Side-chain substitutions in a minibinder against a DUF3277 family protein

Target, a DUF3277 family protein from Thermomonas carbonis (possibly one domain of it): MQNFYSQDKLRENMKKEGFETLAGDQAEFFLGGGSGTAWIIVTSGTRYVVSLRSDSVCSVFAQQADQKRTQSGFYDLVQSAPSPLIAKLASTTGLGPNTDETKTIAYTWSRPADASELLFVLTTSTSSKATAQAMASMSMVKKEG

Starting design, a 91-residue minibinder: SLFRRLRRLLRRVFGVDDDDDDEEFSEEEEESSSFAFFLAIFLALAKKLAKNSSSELRRALQGAAIFFFLYILSGEGPEKDFNLAVFIASQ

Backbone model:
């Protein structure tokens, strides 16, 4: 628990596991212009980026990903909201594209009376031109009022 | 190998890891039980956060979420015959 509170410890642990901190324009890209930290690891012939924004959005990007397997794993996770949280399919408006090659799925976990909810977003692409064929994120957001 | 790195990372995020825990030990066979263990932790953290929001619980949940997203996106997790619904029912 105490290691989780220290950003220096988190950065150190990421380095120990082979992740490198991104800087400059690369970090800015994966942070969506927000402040925070992004890390990259190259393994098995592909790249993964983890970003953690100061506003609590955490994201993972995969350069190459199997769309069907990724979607299945995402559904398994987000449909398993533990009581008293209720999982709901969410609108993807403003969260990501839905095209022939690119699909965005969103779920929320919340208690009905709470003002806030967990938002899970997955965007997958079959395009070989995509910077990332999968991006998954979790954030704490206010419910639409 | 990515799984092993992710497992070590998650253990350190939750403060259960000792640097002397030399993790090259045993462990493709334990891949499915490690996944289930960390999934149970993730679900428990989400449940606690719903009841009592805190920055500490939020950060722990983020660490677990990063682990599962990397696991899901990389395809280096347990075999596809791991049944999440059955696992949850057994909790």
């Amino acid at each position: 628990m105490q290691n989780f509170y220290s950003q220096d410890k988190l950065r150190e642990n990421m380095k120990k596991e082979g992740f490198e901190t991104l800087a400059g324009d690369q970090a800015e890209f994966f942070l969506g212009g927000g402040s925070g930290t992004a890390w990259i690891i190259v393994t098995s012939g592909t790249r993964y980026v983890v970003s953690l924004r100061s506003d609590s959005v955490c994201s993972v990007f995969a350069q190459q990903a199997d769309q069907k397997r990724t979607q299945s794993g995402f559904y398994d996770l987000v449909q398993s909201a533990p009581s008293p949280l209720i999982a709901k399919l969410a609108s993807t408006t403003g969260l990501g594209p839905n095209t022939d090659e690119t699909k965005t799925i969103a779920y929320t976990w919340s208690r009905p009376a709470d003002a806030s909810e967990l938002l899970f977003v997955l965007t997958t692409s079959t395009s070989s031109k995509a910077t990332a064929q999968a991006m998954a994120s979790m954030s704490m957001v206010k419910k639409e009022g | 190998s990515l799984f092993r790195r992710l497992r070590r990372l998650l253990r350190r995020v939750f403060g259960v890891d000792d640097d002397d825990d030399d993790e090259e030990f045993s462990e493709e066979e334990e891949e499915s039980s490690s996944f289930a263990f960390f999934l149970a932790i993730f679900l428990a953290l989400a449940k606690k956060l719903a009841k009592n929001s805190s920055s500490e619980l939020r950060r722990a949940l983020q660490g677990a979420a990063i682990f599962f997203f990397l696991y899901i996106l990389s395809g280096e997790g347990p075999e596809k015959d791991f049944n999440l619904a059955v696992f949850i029912a057994s909790q």

The site is a largely hydrophobic face formed by target strand residues, including V50, C58, V60, W109, F120 and M138, and bordered by a helix carrying T70, G73 and L77. The starting design covers it mainly with helices 2 and 3, while helix 1 lies near target N13 and E17. All structures and outcomes here are computed predictions, and none comes from an assay. Each variant is made from, and compared with, the best design so far, called the working design. Substitutions are always in the binder, and their contact partners in the target.

The first variant combines L43R, A50F and S74A. Binder L43 touches target S80, P82 and W109, A50 touches L85 and R111, and S74 touches Y48. Predicted affinity rises, and this becomes the working design. F50 keeps the backbone hydrogen bond to target R111 and extends to E117, L118 and M140, plausibly covering surface that alanine leaves open. R43 gives up target W109 but hydrogen bonds to the S80 backbone, and A74 stays on Y48. The credit cannot be divided among the three.

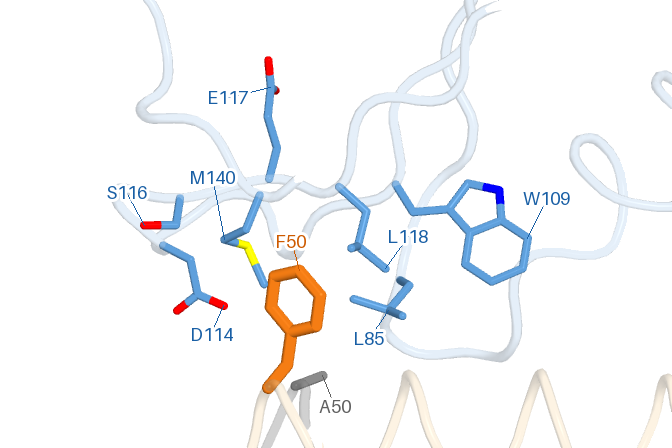
A50F beside target L85, E117, L118 and M140, with the old side chain gray, the new one orange and target residues blue. Only one of the repeated predictions is pictured each time, with dashes for its possible hydrogen bonds; some don't hold up in repeat predictions, and the text doesn't count them.

F50L, I66V, I72L and L73Q come next. Binder F50 lies on target L118 and M140, I66 on V50, C58 and V60, I72 on T70 and G73, and L73 among V60, F61, A62, T70 and A134. Predicted affinity falls sharply, and the working design stands. The pose shifts, L50 loses target E117, and L72 trades T70 for F74. Q73 hydrogen bonds to the target V60 backbone but loses F61 and T70, suggesting that an amide fills this nonpolar pocket poorly.

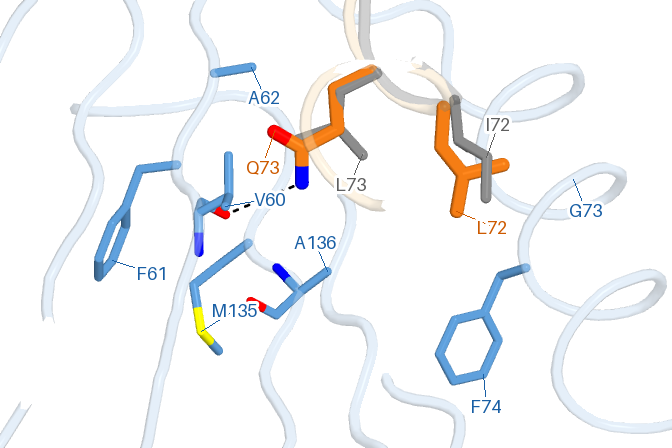
L73Q and I72L with target V60, F61, A62, G73 and F74.

Another variant carries Q62M, I66Q, F69M and Q91F. Binder Q62 hydrogen bonds to the target S56 backbone, I66 covers V50, C58 and V60, F69 spans V60, L77 and A136 to M138, and Q91 has no stable partner. Predicted affinity falls. M62 loses the hydrogen bond, M69 loses target L77 and M138, and F91 only grazes the surface. Q66 bonds to the backbone of target S51 and S59, which probably does not repay the lost hydrophobic contact.

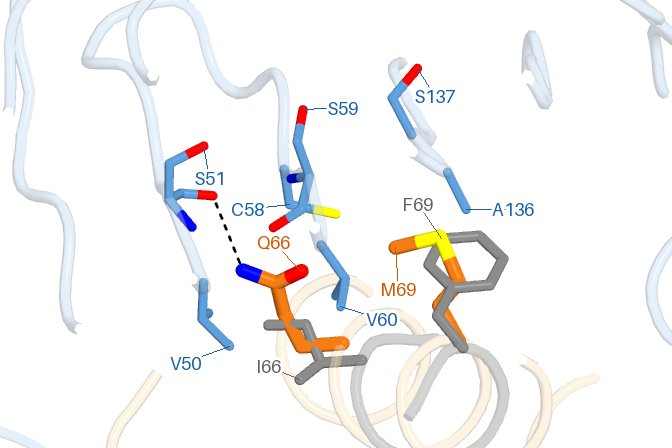
F69M and I66Q with target V50, S51, C58, S59, V60 and A136.

F69W, I72M and Q91I alter the same central ring, the neighbor touching target T70 and G73, and the free terminus. Predicted affinity is about level, so none is kept. In a shifted pose, W69 gains target F74 and F120 but loses M138, M72 trades T70 for F74, and I91 remains free. The site appears to have room for a larger ring.

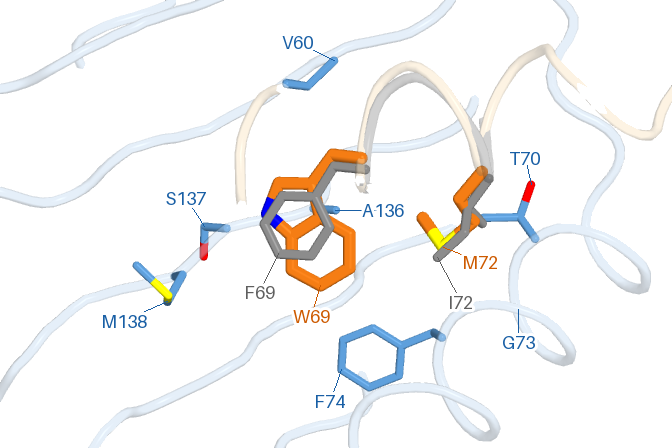
F69W and I72M with target V60, T70, G73, F74 and M138.

In the variant with S55E, R59Q, I66K and V86L, binder S55 and V86 start without partners, R59 touches target Y5, and I66 sits on V50, C58 and V60. A large fall in predicted affinity follows, and the complex can no longer be modelled reliably. Burying a lysine charge at position 66 is a likely cause.

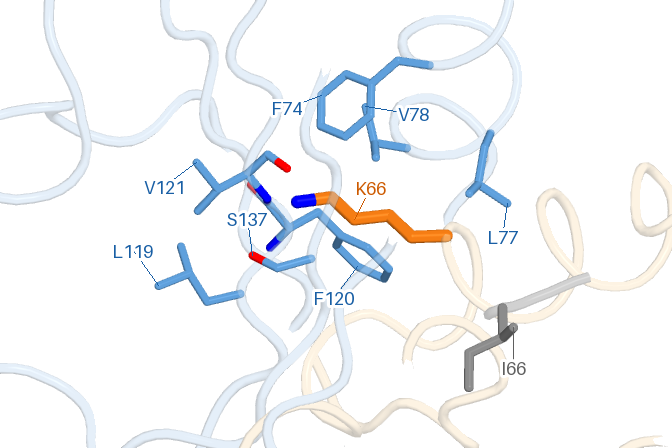
I66K, overlaid on the earlier design's pose, with target F74, L77, F120 and S137.

F50W, A65V, I72L and I88Y are tested together. Binder F50 covers target L118 and M140, A65 meets M138, I72 meets T70 and G73, and I88 is free. Predicted affinity drops steeply. W50 hydrogen bonds to target D114 but leaves L118, M140 and the R111 backbone bond. V65 adds target C58 and L72 adds F74, while binder F69 loses L77 and M138. The bulkier residues may displace well-seated ones.

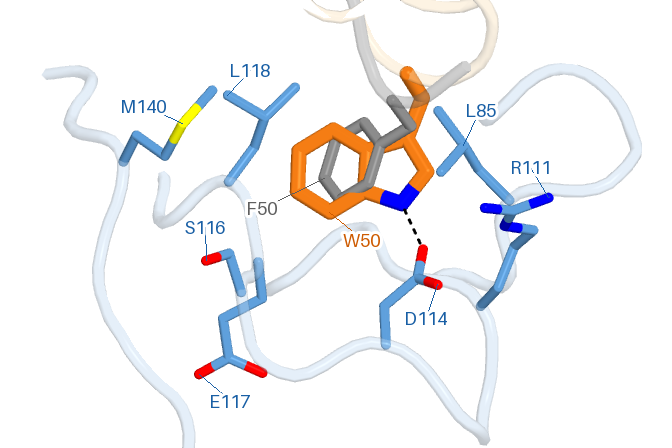
F50W with target L85, R111, D114, L118 and M140.

The next set is R43H, L73Y, F82L and Q91I. Binder R43 bonds to the target S80 backbone, L73 fills the pocket by V60 and A62, and F82 and Q91 make no lasting contact. Predicted affinity falls far, leaving no dependable pose. Tyrosine may be too large and polar for the pocket, and histidine too short for the S80 bond.

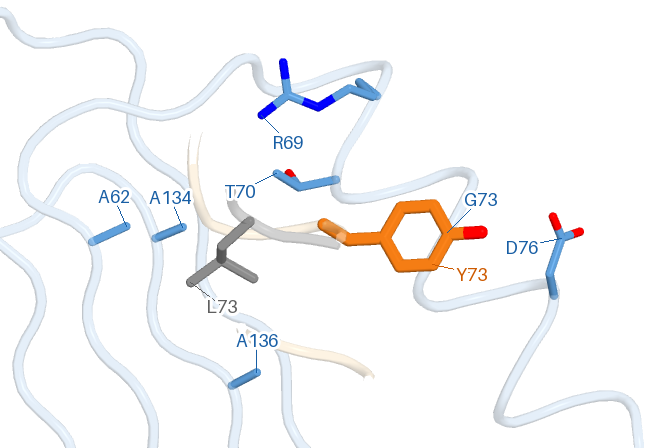
L73Y, overlaid on the earlier design's pose, with target A62, R69, T70 and A134.

L2Y, A46Q, S55N and F69Y replace two residues without steady partners, L2 and S55, along with A46 against target W109 and F69 at the center. Here too the loss of predicted affinity is large and the placement uncertain. Glutamine could crowd target W109, and the tyrosine hydroxyl could be buried without a partner.

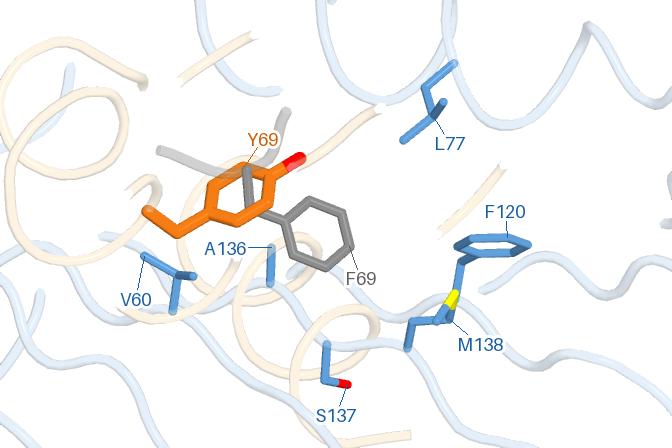
F69Y, overlaid on the earlier design's pose, with target V60, L77, F120 and M138.

E56Y, F69L and F82Y follow. Binder E56 touches target Y5, F69 bridges the strands and L77, and F82 is off the interface. Predicted affinity falls. Y56 adds target M1 and Y82 stays free, but L69 loses L77 and M138, as methionine did. An aliphatic side chain seems unable to span this surface.

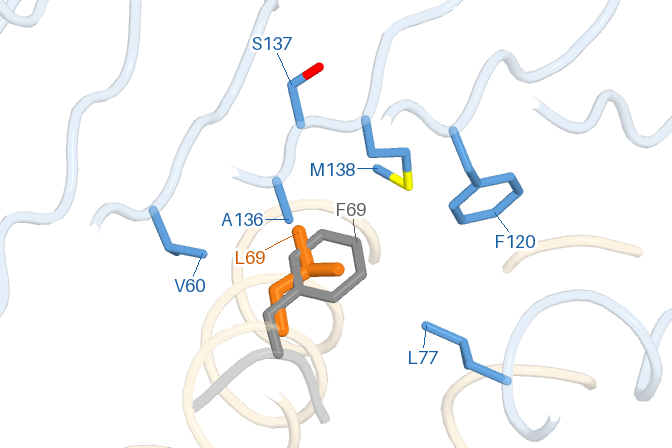
F69L with target V60, L77, A136, S137 and M138.

Of the residues replaced in F3R, E27S, E56K and A64M, only E56 has a steady target contact, with Y5. Predicted affinity rises, and all four pass into the working design. The pose shifts and binder L84 reaches target F19, yet none of the new side chains holds a contact. The contacts do not explain the gain.

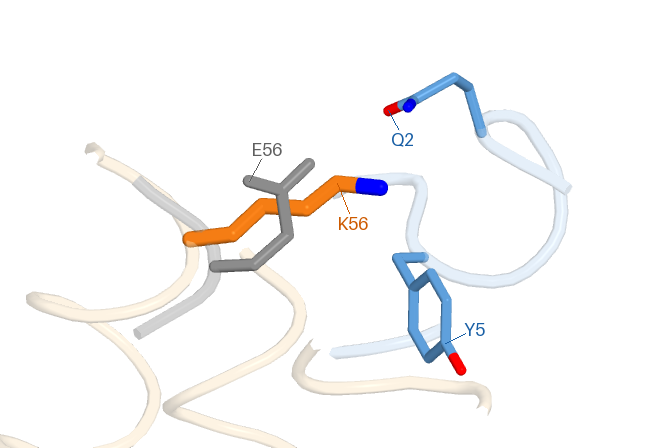
E56K with target Q2 and Y5.

L2I, L10D, P78L and K80G also start from little contact, with only K80 brushing target E17. Predicted affinity rises again, making this the working design. In a shifted pose, I2 meets target V141, D10 hydrogen bonds to T123 beside G96 and M135, L78 rests on Y48, and G80 makes a backbone bond to E17. Binder L84 gains target W39 and S90 bonds to Q7. The broader footprint may account for the rise, but no single substitution is isolated.

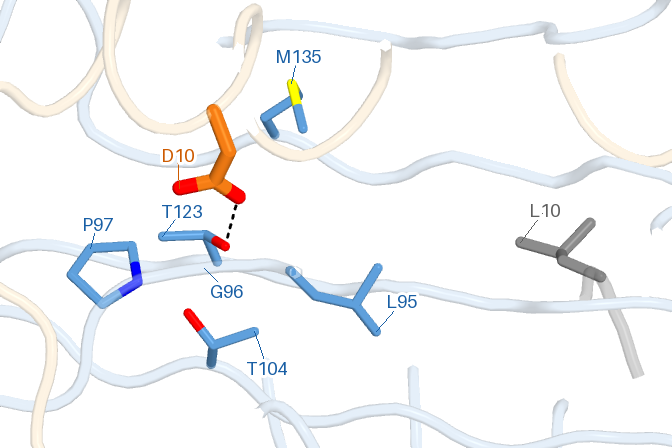
L10D, with the old binder overlaid on the new pose, near target G96, T123 and M135.

R12W, F35A, K47D and F87Y are then introduced. Binder R12 forms a salt bridge with target E28, K47 bonds to the S83 backbone, F87 lies on M14 and W39, and F35 has no partner. Predicted affinity falls heavily. W12 and A35 make no stable contact and D47 only skims the target, although Y87 adds L10. The lost polar bonds may matter, as may the removal of F35 from the binder's own fold.

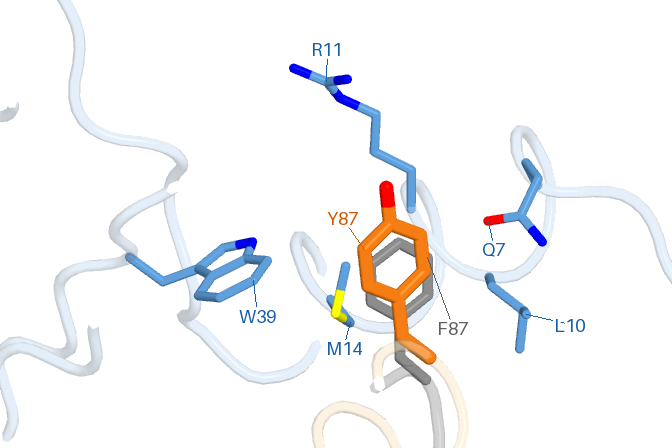
F87Y with target Q7, L10, R11, M14 and W39.

L6K, A65D and F87Y act where the binder touches target V57, M138, and M14 with W39, respectively. The result is a large fall in predicted affinity, with no trustworthy pose. An aspartate pressed against target M138 would be costly to desolvate, though the other two substitutions may contribute.

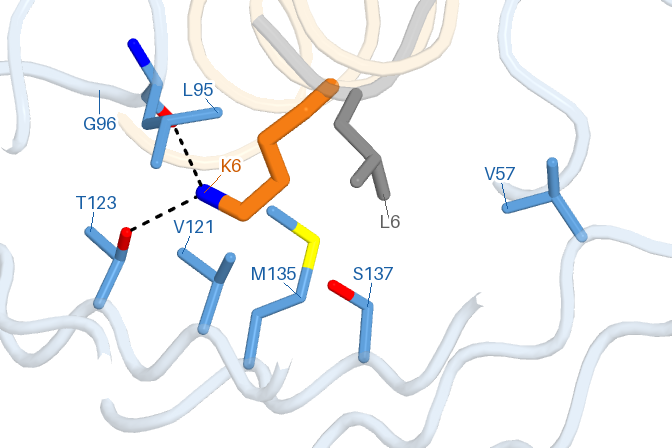
L6K with target V57, L95, V121, T123 and M135.

A further variant has E28P, Q62I, A65L and E79Y. Binder E28 grazes target S72, Q62 bonds to the S56 backbone, A65 faces M138, and E79 sits near the like-charged E17. Predicted affinity falls sharply, and the binder's position is unresolved. Isoleucine cannot make the side-chain hydrogen bond, and leucine may overfill the space at position 65.

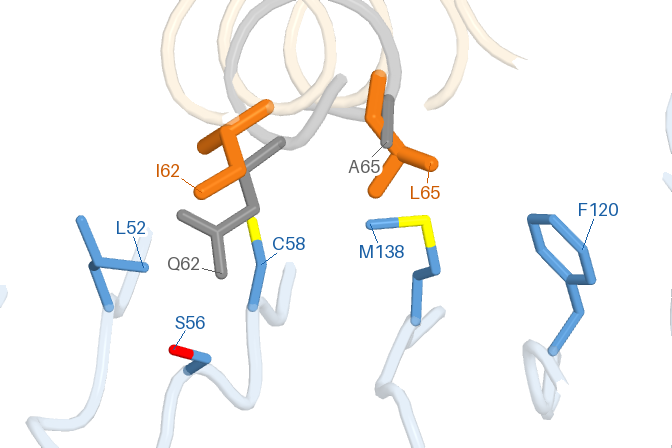
Q62I and A65L with target L52, S56, C58 and M138.

D21E, E30W, F42Q and I88M come together. Binder D21 pairs with target K103, E30 is free, F42 nestles among L77, W109, F120 and M138, and I88 touches W39. Predicted affinity is much lower. W30 gains target R69 and G73 and M88 moves to L52, but E21 loses the salt bridge and Q42 retains only slight contact. Emptying the aromatic pocket is probably the main cost.

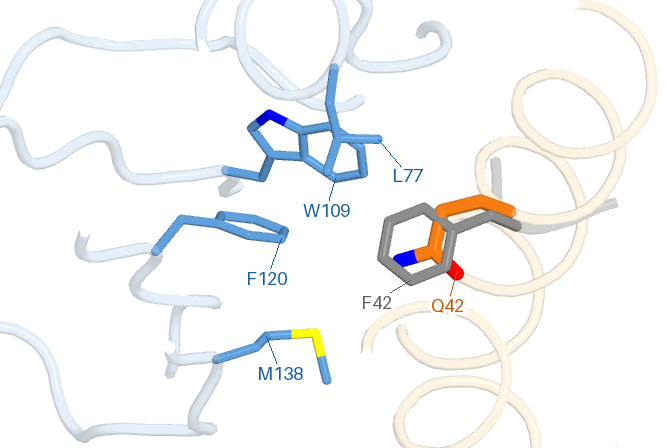
F42Q with target L77, W109, F120 and M138.

With L6F, D10L, V13G and E79A, the residues replaced are L6 on target V57, D10 bonded to T123, V13 on F61, and E79 near E17. Predicted affinity barely changes, and the working design is retained. The pose shifts and all four new residues lack steady contacts, while binder L78 gains target T43 and F82 gains M14. These helix 1 contacts therefore appear replaceable.

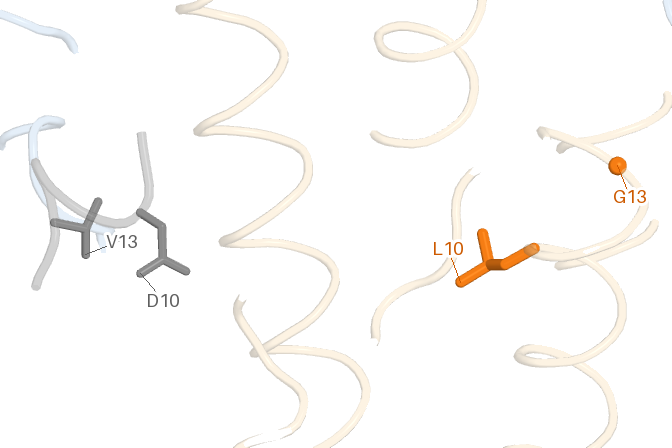
V13G and D10L, with the old binder overlaid on the new pose and no target residue close enough to draw.

F14Y, F35Y, L61V and F69W change F14 beside target T123 and M135, the unpartnered F35, L61 on L118 and M138, and the central F69. Predicted affinity holds about steady, and the variant is not adopted. Y14 loses its contacts, Y35 makes none, and V61 keeps only target M138. W69 again adds target F74 and F120, possibly offsetting those losses.

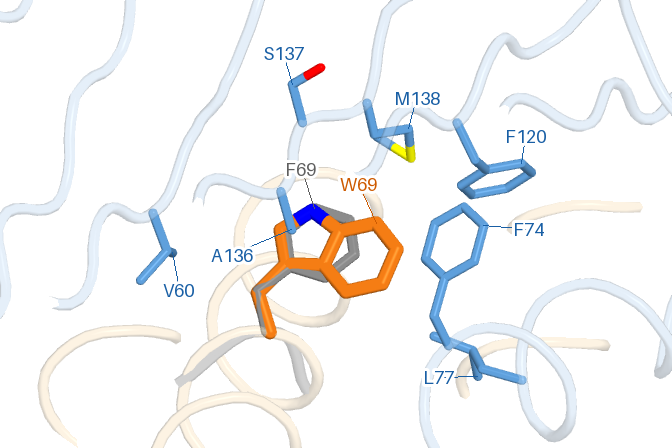
F69W with target V60, F74, L77, F120 and M138.

V13Q, D17N, R43T and F69Y replace V13 on target F61, D17 lightly touching P97 and T99, R43 bonded to S80, and F69 over V60 and L77. Predicted affinity falls steeply, and no reliable pose emerges. Since glycine is tolerated at position 13, the likelier causes are the loss of R43 and a buried hydroxyl at 69, both resembling earlier variants.

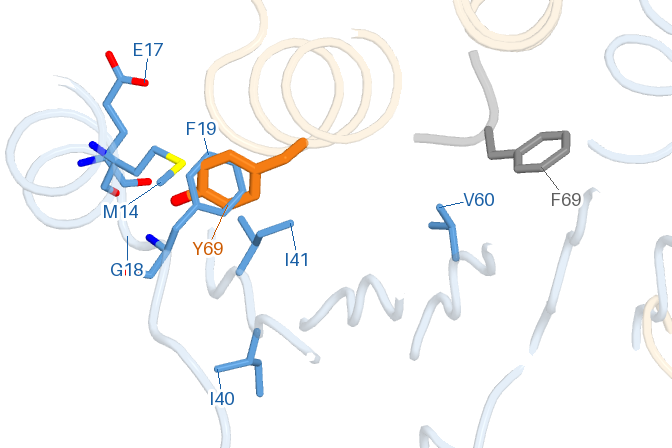
F69Y, overlaid on the earlier design's pose, with target M14, E17, F19, I41 and V60.

The best design carries L2I, F3R, L10D, E27S, L43R, A50F, E56K, A64M, S74A, P78L and K80G. Its predicted affinity is far above that of the start, and its interface is modelled with confidence.

Final design: SIRRRLRRLDRRVFGVDDDDDDEEFSSEEEESSSFAFFLAIFRALAKKLFKNSSSKLRRALQGMAIFFFLYILAGEGLEGDFNLAVFIASQ

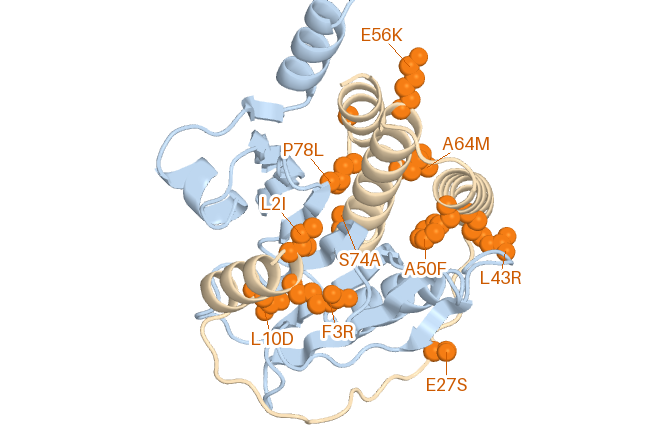
The final complex, with the target pale blue, the binder pale orange and side chains that differ from the start as orange spheres.

The predictions favor a hydrophobic core on helices 2 and 3, although every preference is inferred from grouped substitutions. Binder position 42 suits phenylalanine against target W109 and F120, and position 50 suits phenylalanine over L118 and M140, with leucine and tryptophan appearing only in poorer variants. Position 69 favors phenylalanine or tryptophan between target V60 and L77, over methionine, leucine or tyrosine. Isoleucine at 66 and leucine at 73 suit the nonpolar surface around target V60, and alanine suits the close approaches at 46 and 65.

At the rim, the predictions favor keeping binder R43, K47 and Q62, which hydrogen bond to the target backbone, and F87 against target M14 and W39. The helix 1 contacts at positions 6, 10, 13 and 14 appear more negotiable. The substitutions to avoid are those that put charge or polar groups in the core, enlarge the small residues facing the target, or shrink the central aromatic rings.